# Reading a nanobody's interface with PxpA

The target is the 5-oxoprolinase subunit PxpA from Pseudomonadota.

Target sequence: MPNLIPTTQQLHIDLNADLGEGSVNEEAILALVSSANIACGGHTGDERSMRQALHLAKRYGVAVGAHPSFPDREHFGRKPMQMASEQLLHSLQQQIQSLATIAAEVEIPLTHIKPHGALYNQAASDPQLAELIIELILSSGNIYKLFVLAGSKLATRARTAGIDVIEEAFADRRYRRDGSLVPRNMEGAVIEFIPDAIQQSLDLIQTNRIQSIEQEPITMHAQTLCVHGDGAHALSLIRQLKFAFADQQIQIHSYLTSPT

Starting nanobody, numbered sequentially along its chain: QWQLVESGGGLVQAGGSLRLSCTASGFDVKDYFNGWYRQTAGNEREWVALIARFGSINYADSVKGRFTISRDNAKNTVYLQMNSLKPEDTAVYYCTALGITSSGDMKLYWGQGTPVTVSS

Co-folded model of the target and the binder:
């Protein structure tokens, strides 16, 4: 029972969204979130899209990070890909460096790494991909925070390696009792009734608990909440989340830009 | 049982050189991340150098160009070659090994430390 905080500290959460992926509402979403993950040439993105996303994030005061992936544009980084570990590491280093170069020109710091798609999902539990992600962060000087699936083995592994880990939860996805997400292709995987997604988010933040689909509570600690950038549903959800958080005195604040 | 044993510390004049060694037992250094940290009195341990499993090497800015990390897999030993030493490099130096064991757990091991004193 590590954190009985509500009596002495204000509750807060980061809201994050993916950018640079060609979604219609990117600027509107960026105005509402506290951090953004920018596609950096693996699954999509190029110099123009990265520069546009970085300028927008700077204008709105949003913390930015790299969103690297398996280098598979055809499947948008969503399919597992067989690569030699050294080849994959080199590809990820180049993706991050491409964004970092542009970020320096725009004069906005990169604060974090969030892997995309299959890389994110596999690295959460696979030990070889976990070590590769850890090498990516450590060989970059350990200056980036790492977004990981909340409660995953990668969270523990990366923290043991001395990486500053940010655990991520999802406002509109259902969970199994073991803490995993219900696969997106299964019925009921997505919470479509916005009041239920808001209640899940409040329960997570205020009590560190989420109801699983098996109707058993699970304990979950997260510092960031993912809000995907597709469609009008995402905008409506984010707006209602922000209203509910303000009503409950939950501050939307990035852990990524802590004052020193 | 994993062990790391440092050697090679001592007293050296500013501008001098020293080579630290860290011999591992219970695991092969090539399969793990290896590093060096240092600690001055009253401060937290400071990262100095890393040599990673897939061969990536990185250094703290304060030592870049003066220190070199290397690994000899046949001797199961990690080295830190320290050149152009400054009084500010005076510290206890620790080697580390980090990796996922066969049980799936990430493990971090520290040596006992070897003191280095650089006199002005």
């Amino acid at each position: 029972m590590p954190n009985l905080i509500p009596t002495t500290q204000q509750l807060h959460i980061d809201l994050n969204a993916d950018l640079g992926e060609g979604s219609v509402n990117e600027e509107a979403i960026l105005a509402l979130v506290s951090s953004a993950n920018i596609a950096c040439g693996g699954h999509t993105g190029d110099e123009r899209s990265m520069r546009q996303a970085l300028h927008l994030a700077k204008r709105y005061g949003v913390a930015v990070g790299a969103h690297p992936s398996f280098p598979d544009r055809e499947h948008f980084g969503r399919k597992p890909m067989q690569m030699a570990s050294e080849q994959l590491l080199h590809s990820l280093q180049q993706q991050i460096q491409s964004l970092a170069t542009i970020a320096a020109e725009v004069e906005i710091p990169l604060t974090h790494i969030k892997p995309h798609g299959a890389l994110y999902n596999q690295a959460a539990s696979d030990p070889q991909l976990a070590e590769l992600i850890i090498e990516l962060i450590l060989s970059s000087g350990n200056i980036y925070k790492l977004f990981v699936l909340a409660g995953s083995k990668l969270a523990t592994r990366a923290r043991t390696a001395g990486i500053d880990v940010i655990e991520e939860a999802f406002a509109d996805r259902r969970y199994r009792r073991d803490g995993s997400l219900v696969p997106r292709n299964m019925e009921g995987a997505v919470i479509e009734f916005i009041p239920d997604a808001i209640q899940q988010s409040l329960d997570l933040i205020q009590t560190n608990r989420i109801q699983s689909i098996e109707q058993e509570p699970i304990t979950m600690h997260a510092q960031t909440l993912c809000v995907h950038g597709d469609g009008a549903h995402a905008l409506s959800l984010i707006r209602q989340l922000k209203f509910a958080f303000a009503d409950q005195q939950i501050q939307i604040h990035s852990y990524l830009t802590s004052p020193t | 049982q994993w062990q790391l044993v440092e050697s090679g510390g001592g007293l050296v004049q500013a501008g001098g050189s020293l080579r630290l060694s860290c011999t591992a037992s219970g695991f092969d250094v090539k399969d793990y991340f290896n590093g060096w940290y240092r600690q001055t009195a009253g401060n937290e341990r400071e990262w100095v150098a890393l040599i990673a499993r897939f061969g990536s090497i990185n250094y703290a800015d304060s030592v870049k160009g003066r220190f070199t990390i290397s690994r000899d897999n046949a001797k199961n030993t990690v080295y830190l070659q320290m050149n152009s030493l400054k009084p500010e490099d005076t510290a206890v130096y620790y080697c580390t090994a980090l990796g996922i064991t066969s049980s799936g757990d990430m493990k971090l091991y520290w040596g006992q430390g070897t003191p280095v004193t650089v006199s002005s």

Every structure and binding outcome here comes from computation, with no experimental measurement behind it.

## CDR3 and CDR1

The first mutant has arginine in place of Leu108, a CDR3 residue that only grazes the target's Thr160. It scores far above the starting design and becomes the parent, the design on which further edits are made. Arg108 lightly brushes target Thr160 and Ala161, while the binder's Met106 gains packing against target Ile134. Arginine may suit an exposed edge better than leucine, though these modest changes hardly explain so large a gain.

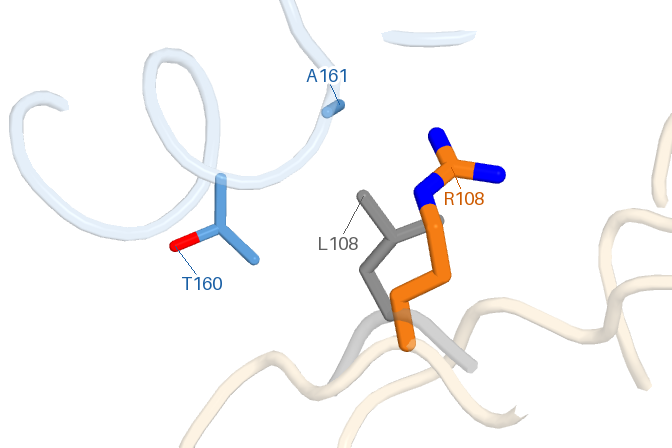
Arginine (orange) in place of Leu108 (gray), with target Thr160 and Ala161 in blue. Only one of the repeated predictions is pictured each time, with dashes for its possible hydrogen bonds; the text counts only contacts that most of the models share.

In CDR1, tyrosine goes in place of Phe33, whose ring rests against Glu131, Ile134, Glu135 and Leu138 on a target helix. This mutant scores far below the parent. No reliable bound arrangement emerges, so the reason is a guess: the site may have no room or partner for the added hydroxyl.

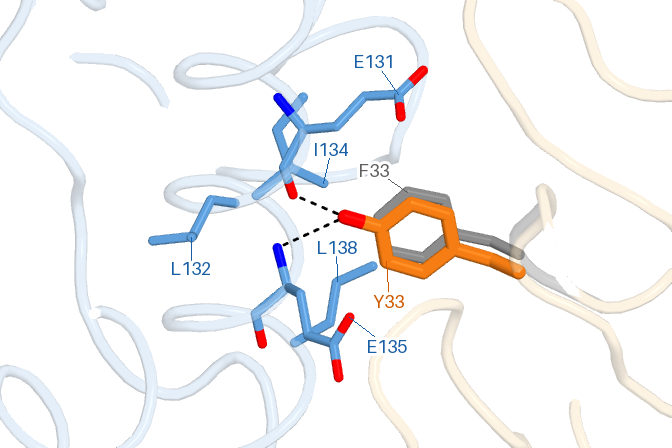
Tyrosine in place of Phe33, near target Glu131, Ile134, Glu135 and Leu138.

Tyrosine in place of Met106 changes a CDR3 side chain lying against the target's Ile134, Arg157 and Thr160. The score lands far below the parent's, and the nanobody's placement becomes uncertain. Flexible methionine can probably follow a surface that a rigid ring cannot.

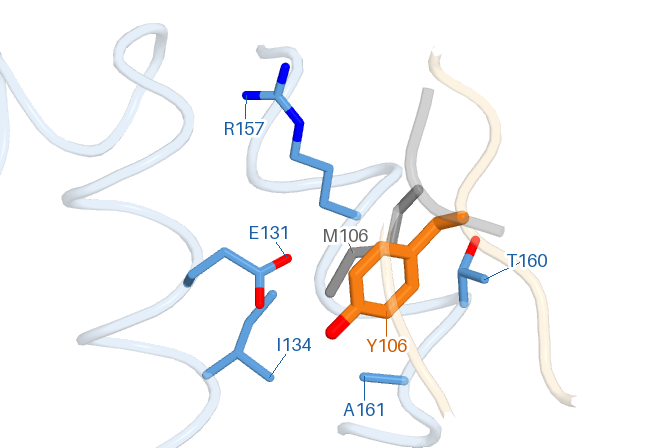
Tyrosine in place of Met106, near target Ile134, Arg157 and Thr160.

## Around the target's Glu131 and Glu135

Next comes tyrosine in place of Gly55, a CDR2 residue with a backbone hydrogen bond to target Glu135. The mutant scores below the parent. That bond disappears, and the ring only skims target Glu86 and Glu135. Glycine may allow a backbone shape that the bond depends on.

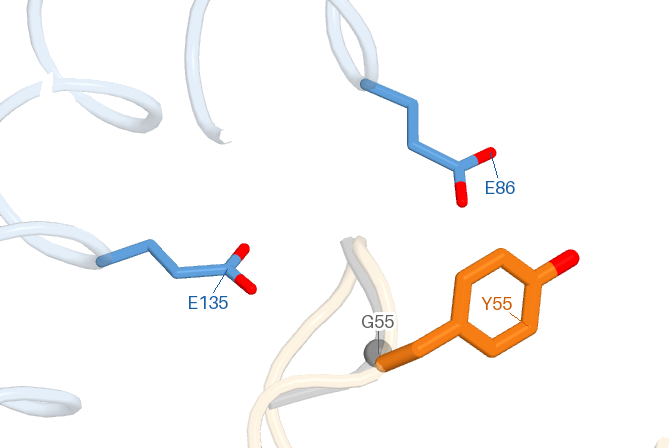
Tyrosine in place of Gly55, with target Glu86 and Glu135.

The binder's Ile100, in CDR3, leans on target Pro127, Glu131 and Arg157, and its backbone hydrogen-bonds to Glu131. With asparagine in place of Ile100, the design scores far below the parent. Asn100 keeps the Glu131 contacts and adds hydrogen bonds to that residue and the Pro127 backbone, but no longer packs against Pro127 or Arg157. Polar groups must shed water to bond at an interface, so the new bonds probably fail to repay the lost nonpolar contact.

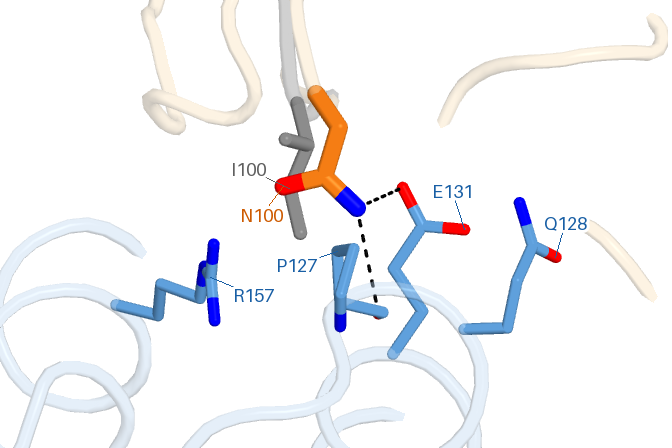
Asparagine in place of Ile100, with target Pro127, Glu131 and Arg157.

## CDR1 and the start of CDR2

Serine in place of Lys30 alters a CDR1 position with no lasting contact with the target. It scores above the parent, and the edit is carried forward. Ser30 makes no steady contact either, so the interface offers no direct explanation.

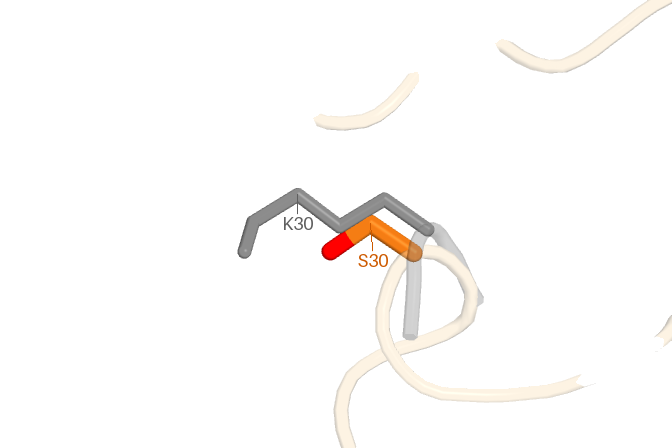
Serine in place of Lys30, with no target residue near enough to draw.

Arginine in place of Ala52 puts a long, charged side chain where a CDR2 methyl group meets target Glu135. The result is far below the parent, with no dependable model of the complex. Although the charges are complementary, the space is probably too tight for arginine.

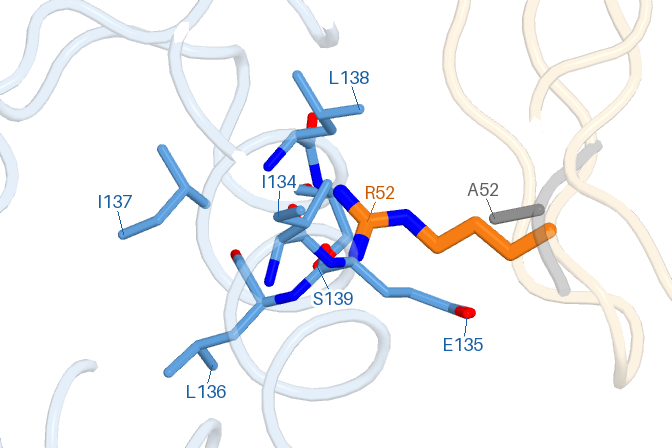
Arginine in place of Ala52, laid onto the parent's pose beside target Glu135, Leu138 and Ser139.

Nearby, threonine in place of Leu50 shortens a side chain that sits against target Leu138. This scores far below the parent. Thr50 has no persistent target contact, and the binder's Phe33, Arg53 and Phe54 rearrange their contacts. Leucine's reach seems necessary for a hydrophobic contact that helps seat the loop.

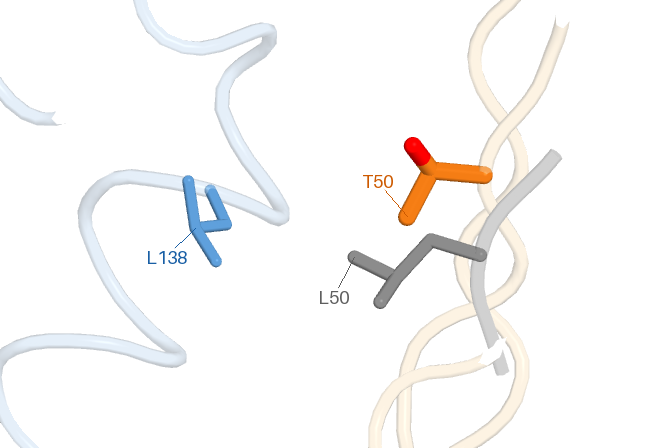
Threonine in place of Leu50, with target Leu138.

## The base of CDR3

Isoleucine in place of Leu98 moves a branch in a side chain that touches target Ala161. The mutant falls far below the parent and cannot be placed on the target with confidence. The two residues are equally large and similarly greasy, which points to shape as the likely cause.

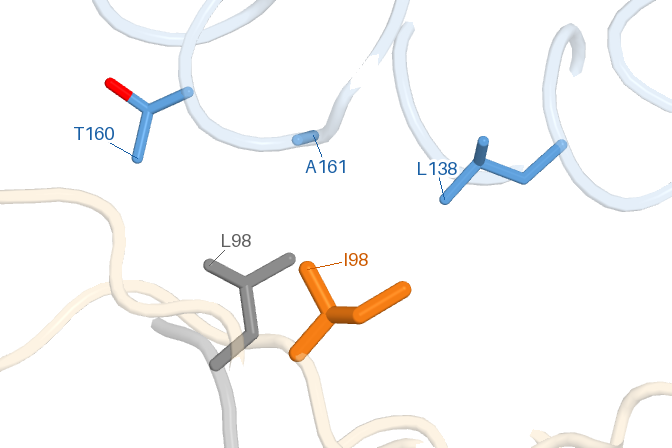
Isoleucine in place of Leu98, near target Leu138, Thr160 and Ala161.

## CDR2 along the target helix

Tyrosine in place of Asn58 replaces an amide that hydrogen-bonds to the backbone of target Leu138. It scores below the parent. Tyr58 bonds to target Glu135 instead and presses against Glu135 and Ser139, while the binder's Phe33 loses its packing with target Ile134 and Leu138. The bigger residue seems to gain its contacts at the expense of the hydrophobic patch.

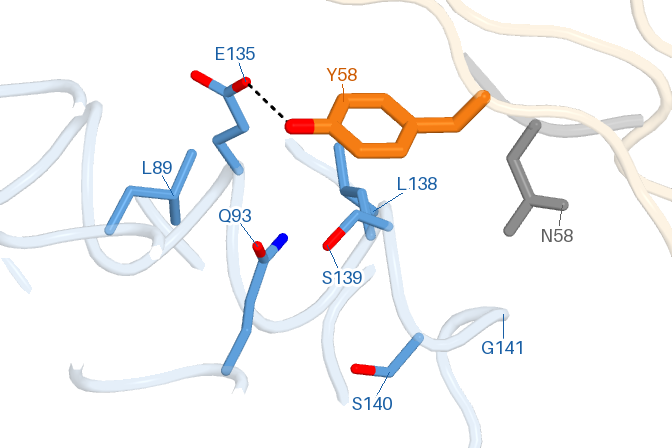
Tyrosine in place of Asn58, with target Glu135, Leu138 and Ser139.

The binder's Ser56 nestles against target Glu135, hydrogen-bonding through both backbone and side chain. Histidine in place of Ser56 scores far below the parent. Both bonds vanish, the ring settles against target Ser139, and neighboring contacts shift. Histidine is probably too bulky to sit where serine does.

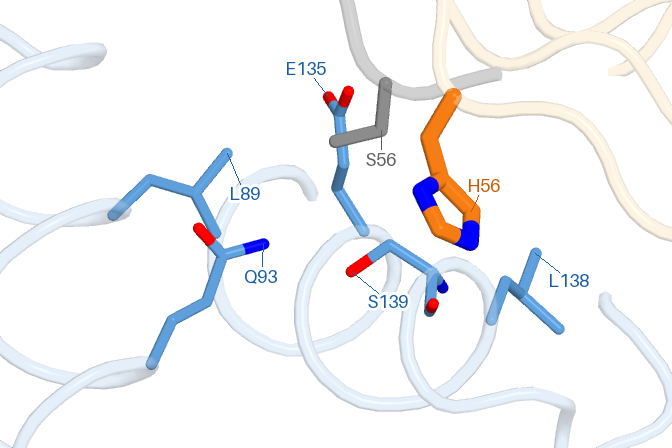
Histidine in place of Ser56, with target Glu135 and Ser139.

Threonine in place of Ala52 revisits the methyl group facing target Glu135. This mutant scores above the parent and takes over that role. Thr52 keeps the packing and adds a hydrogen bond to Glu135, while the binder's Phe54 trades target Glu131 and Leu132 for Glu86 and Leu89. Unlike arginine, threonine appears compact enough to offer the carboxylate a partner without crowding it.

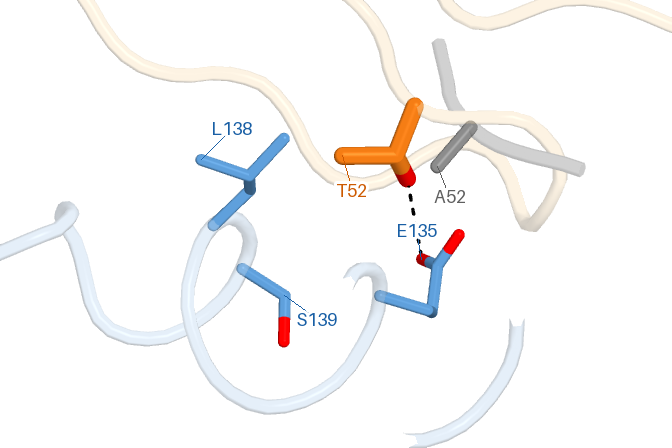
Threonine in place of Ala52, with target Glu135, Leu138 and Ser139.

## The turns of CDR3 and CDR2

Leucine in place of Gly104 adds a side chain where the CDR3 backbone hydrogen-bonds to target Arg157. The score is about level with the parent's, and glycine stays. Leu104 keeps the bond and adds no contact, suggesting that the backbone does the work here.

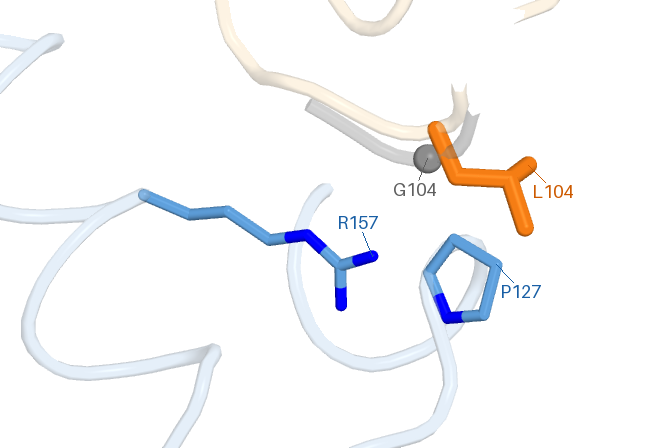
Leucine in place of Gly104, with target Pro127 and Arg157.

In CDR2, serine in place of Phe54 removes a ring that lies against target Glu86, Leu89 and Glu135, at a position whose backbone also bonds to Glu135. The design scores below the parent. Ser54 retains the backbone bond and adds a side-chain bond to Glu135, but the packing is gone. As at binder position 100, nonpolar surface seems worth more than extra hydrogen bonding.

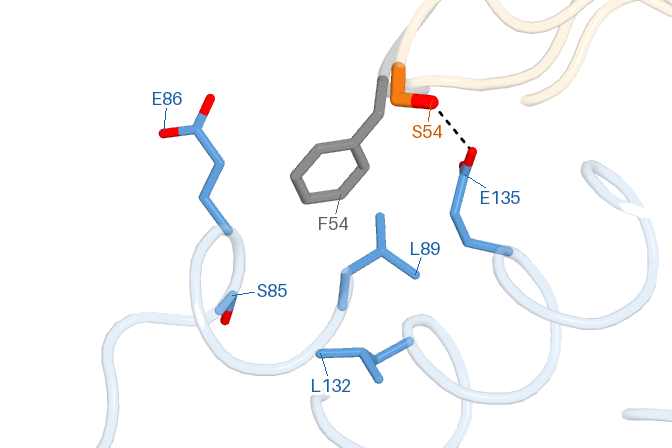
Serine in place of Phe54, with target Glu86, Leu89 and Glu135.

## Where the loops meet the framework

Histidine in place of Thr52 swaps out a side chain that both touches and hydrogen-bonds to target Glu135. It comes in far below the parent, and no trustworthy binding geometry is found. Together with arginine, this suggests a size limit that alanine and threonine both meet.

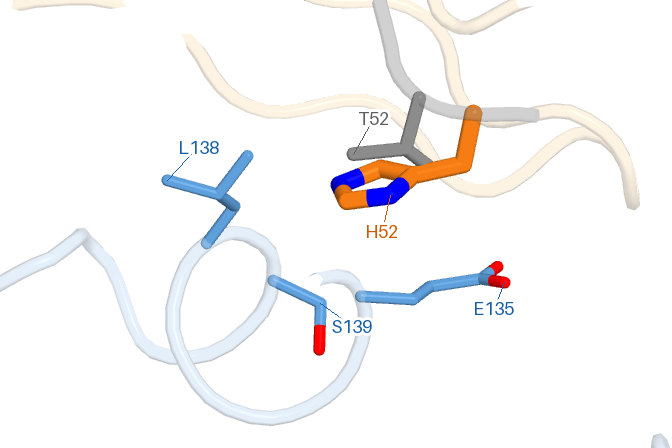
Histidine in place of Thr52, near target Glu135, Leu138 and Ser139.

Asparagine in place of Phe33 takes away the CDR1 ring, which in this parent covers target Ile134, Glu135 and Leu138. The mutant scores below the parent. Asn33 makes only glancing contact with Glu135 and Leu138, and gains elsewhere, including a salt bridge from binder Arg53 to target Glu135, apparently do not compensate. With tyrosine also disfavored, the site seems to prefer a purely nonpolar ring.

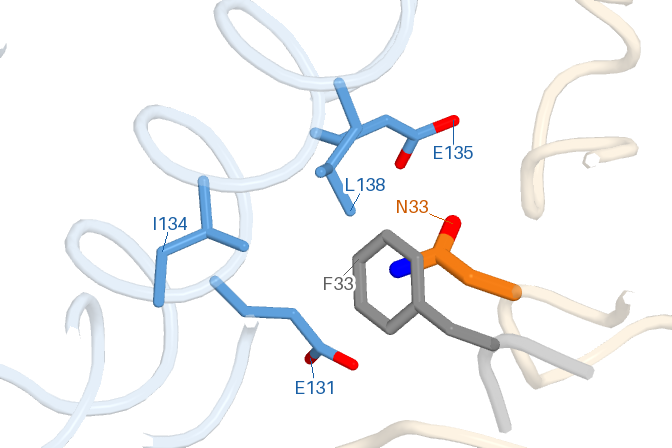
Asparagine in place of Phe33, with target Ile134, Glu135 and Leu138.

Isoleucine in place of Leu98 is tried again, now on the parent carrying Thr52, where the leucine meets target Thr160 and Ala161. It scores below that parent. Ile98 keeps only Ala161, although the binder's Arg108 gains a hydrogen bond to the backbone of target Thr160. The penalty is milder this time, but in both settings a branch next to the backbone seems to fit less well.

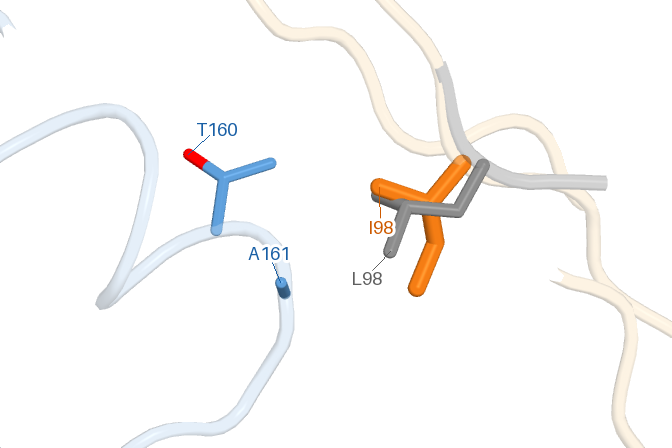
Isoleucine in place of Leu98, with target Thr160 and Ala161.

## The whole interface

The best design of the series combines Ser30, Thr52 and Arg108. It scores far above the start, and its interface is predicted with confidence.

Its sequence: QWQLVESGGGLVQAGGSLRLSCTASGFDVSDYFNGWYRQTAGNEREWVALITRFGSINYADSVKGRFTISRDNAKNTVYLQMNSLKPEDTAVYYCTALGITSSGDMKRYWGQGTPVTVSS

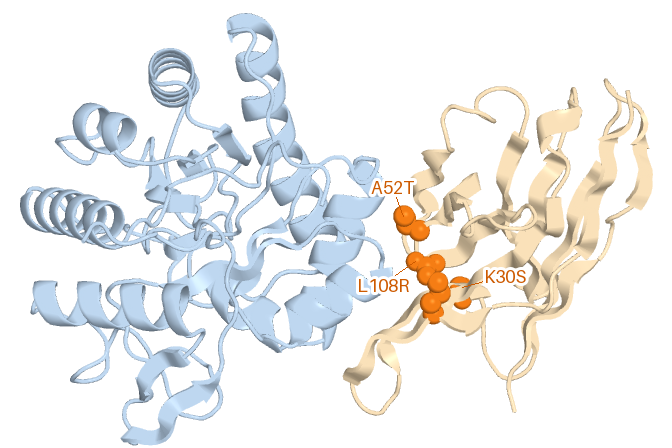
The whole complex, with the target pale blue, the binder pale orange and side chains that differ from the start as orange spheres.

The predictions favor a binder that covers the target helix from Glu131 to Ser139 with well-fitted nonpolar side chains: phenylalanine at binder position 33, leucine at 50 and isoleucine at 100. The binder's Phe54 extends that cover to target Glu86 and Leu89, while its Leu98 and flexible Met106 meet the helix bearing target Arg157, Thr160 and Ala161.

For polar contacts, they favor compact residues in CDR2: threonine at 52 bonding to target Glu135, serine at 56, and asparagine at 58 bonding to the target backbone. The binder's Arg53, never edited, forms a salt bridge with target Glu131. Away from the main contacts, arginine at binder position 108 and serine at 30 are preferred for unclear reasons, and 104 accepts either glycine or leucine.

For predicted binding, the things to avoid are bulky side chains at binder positions 52, 55, 56 and 58, tyrosine at 33 or 106, isoleucine at 98, and any trade of fitted hydrophobic packing for a small polar group, even one that makes new hydrogen bonds.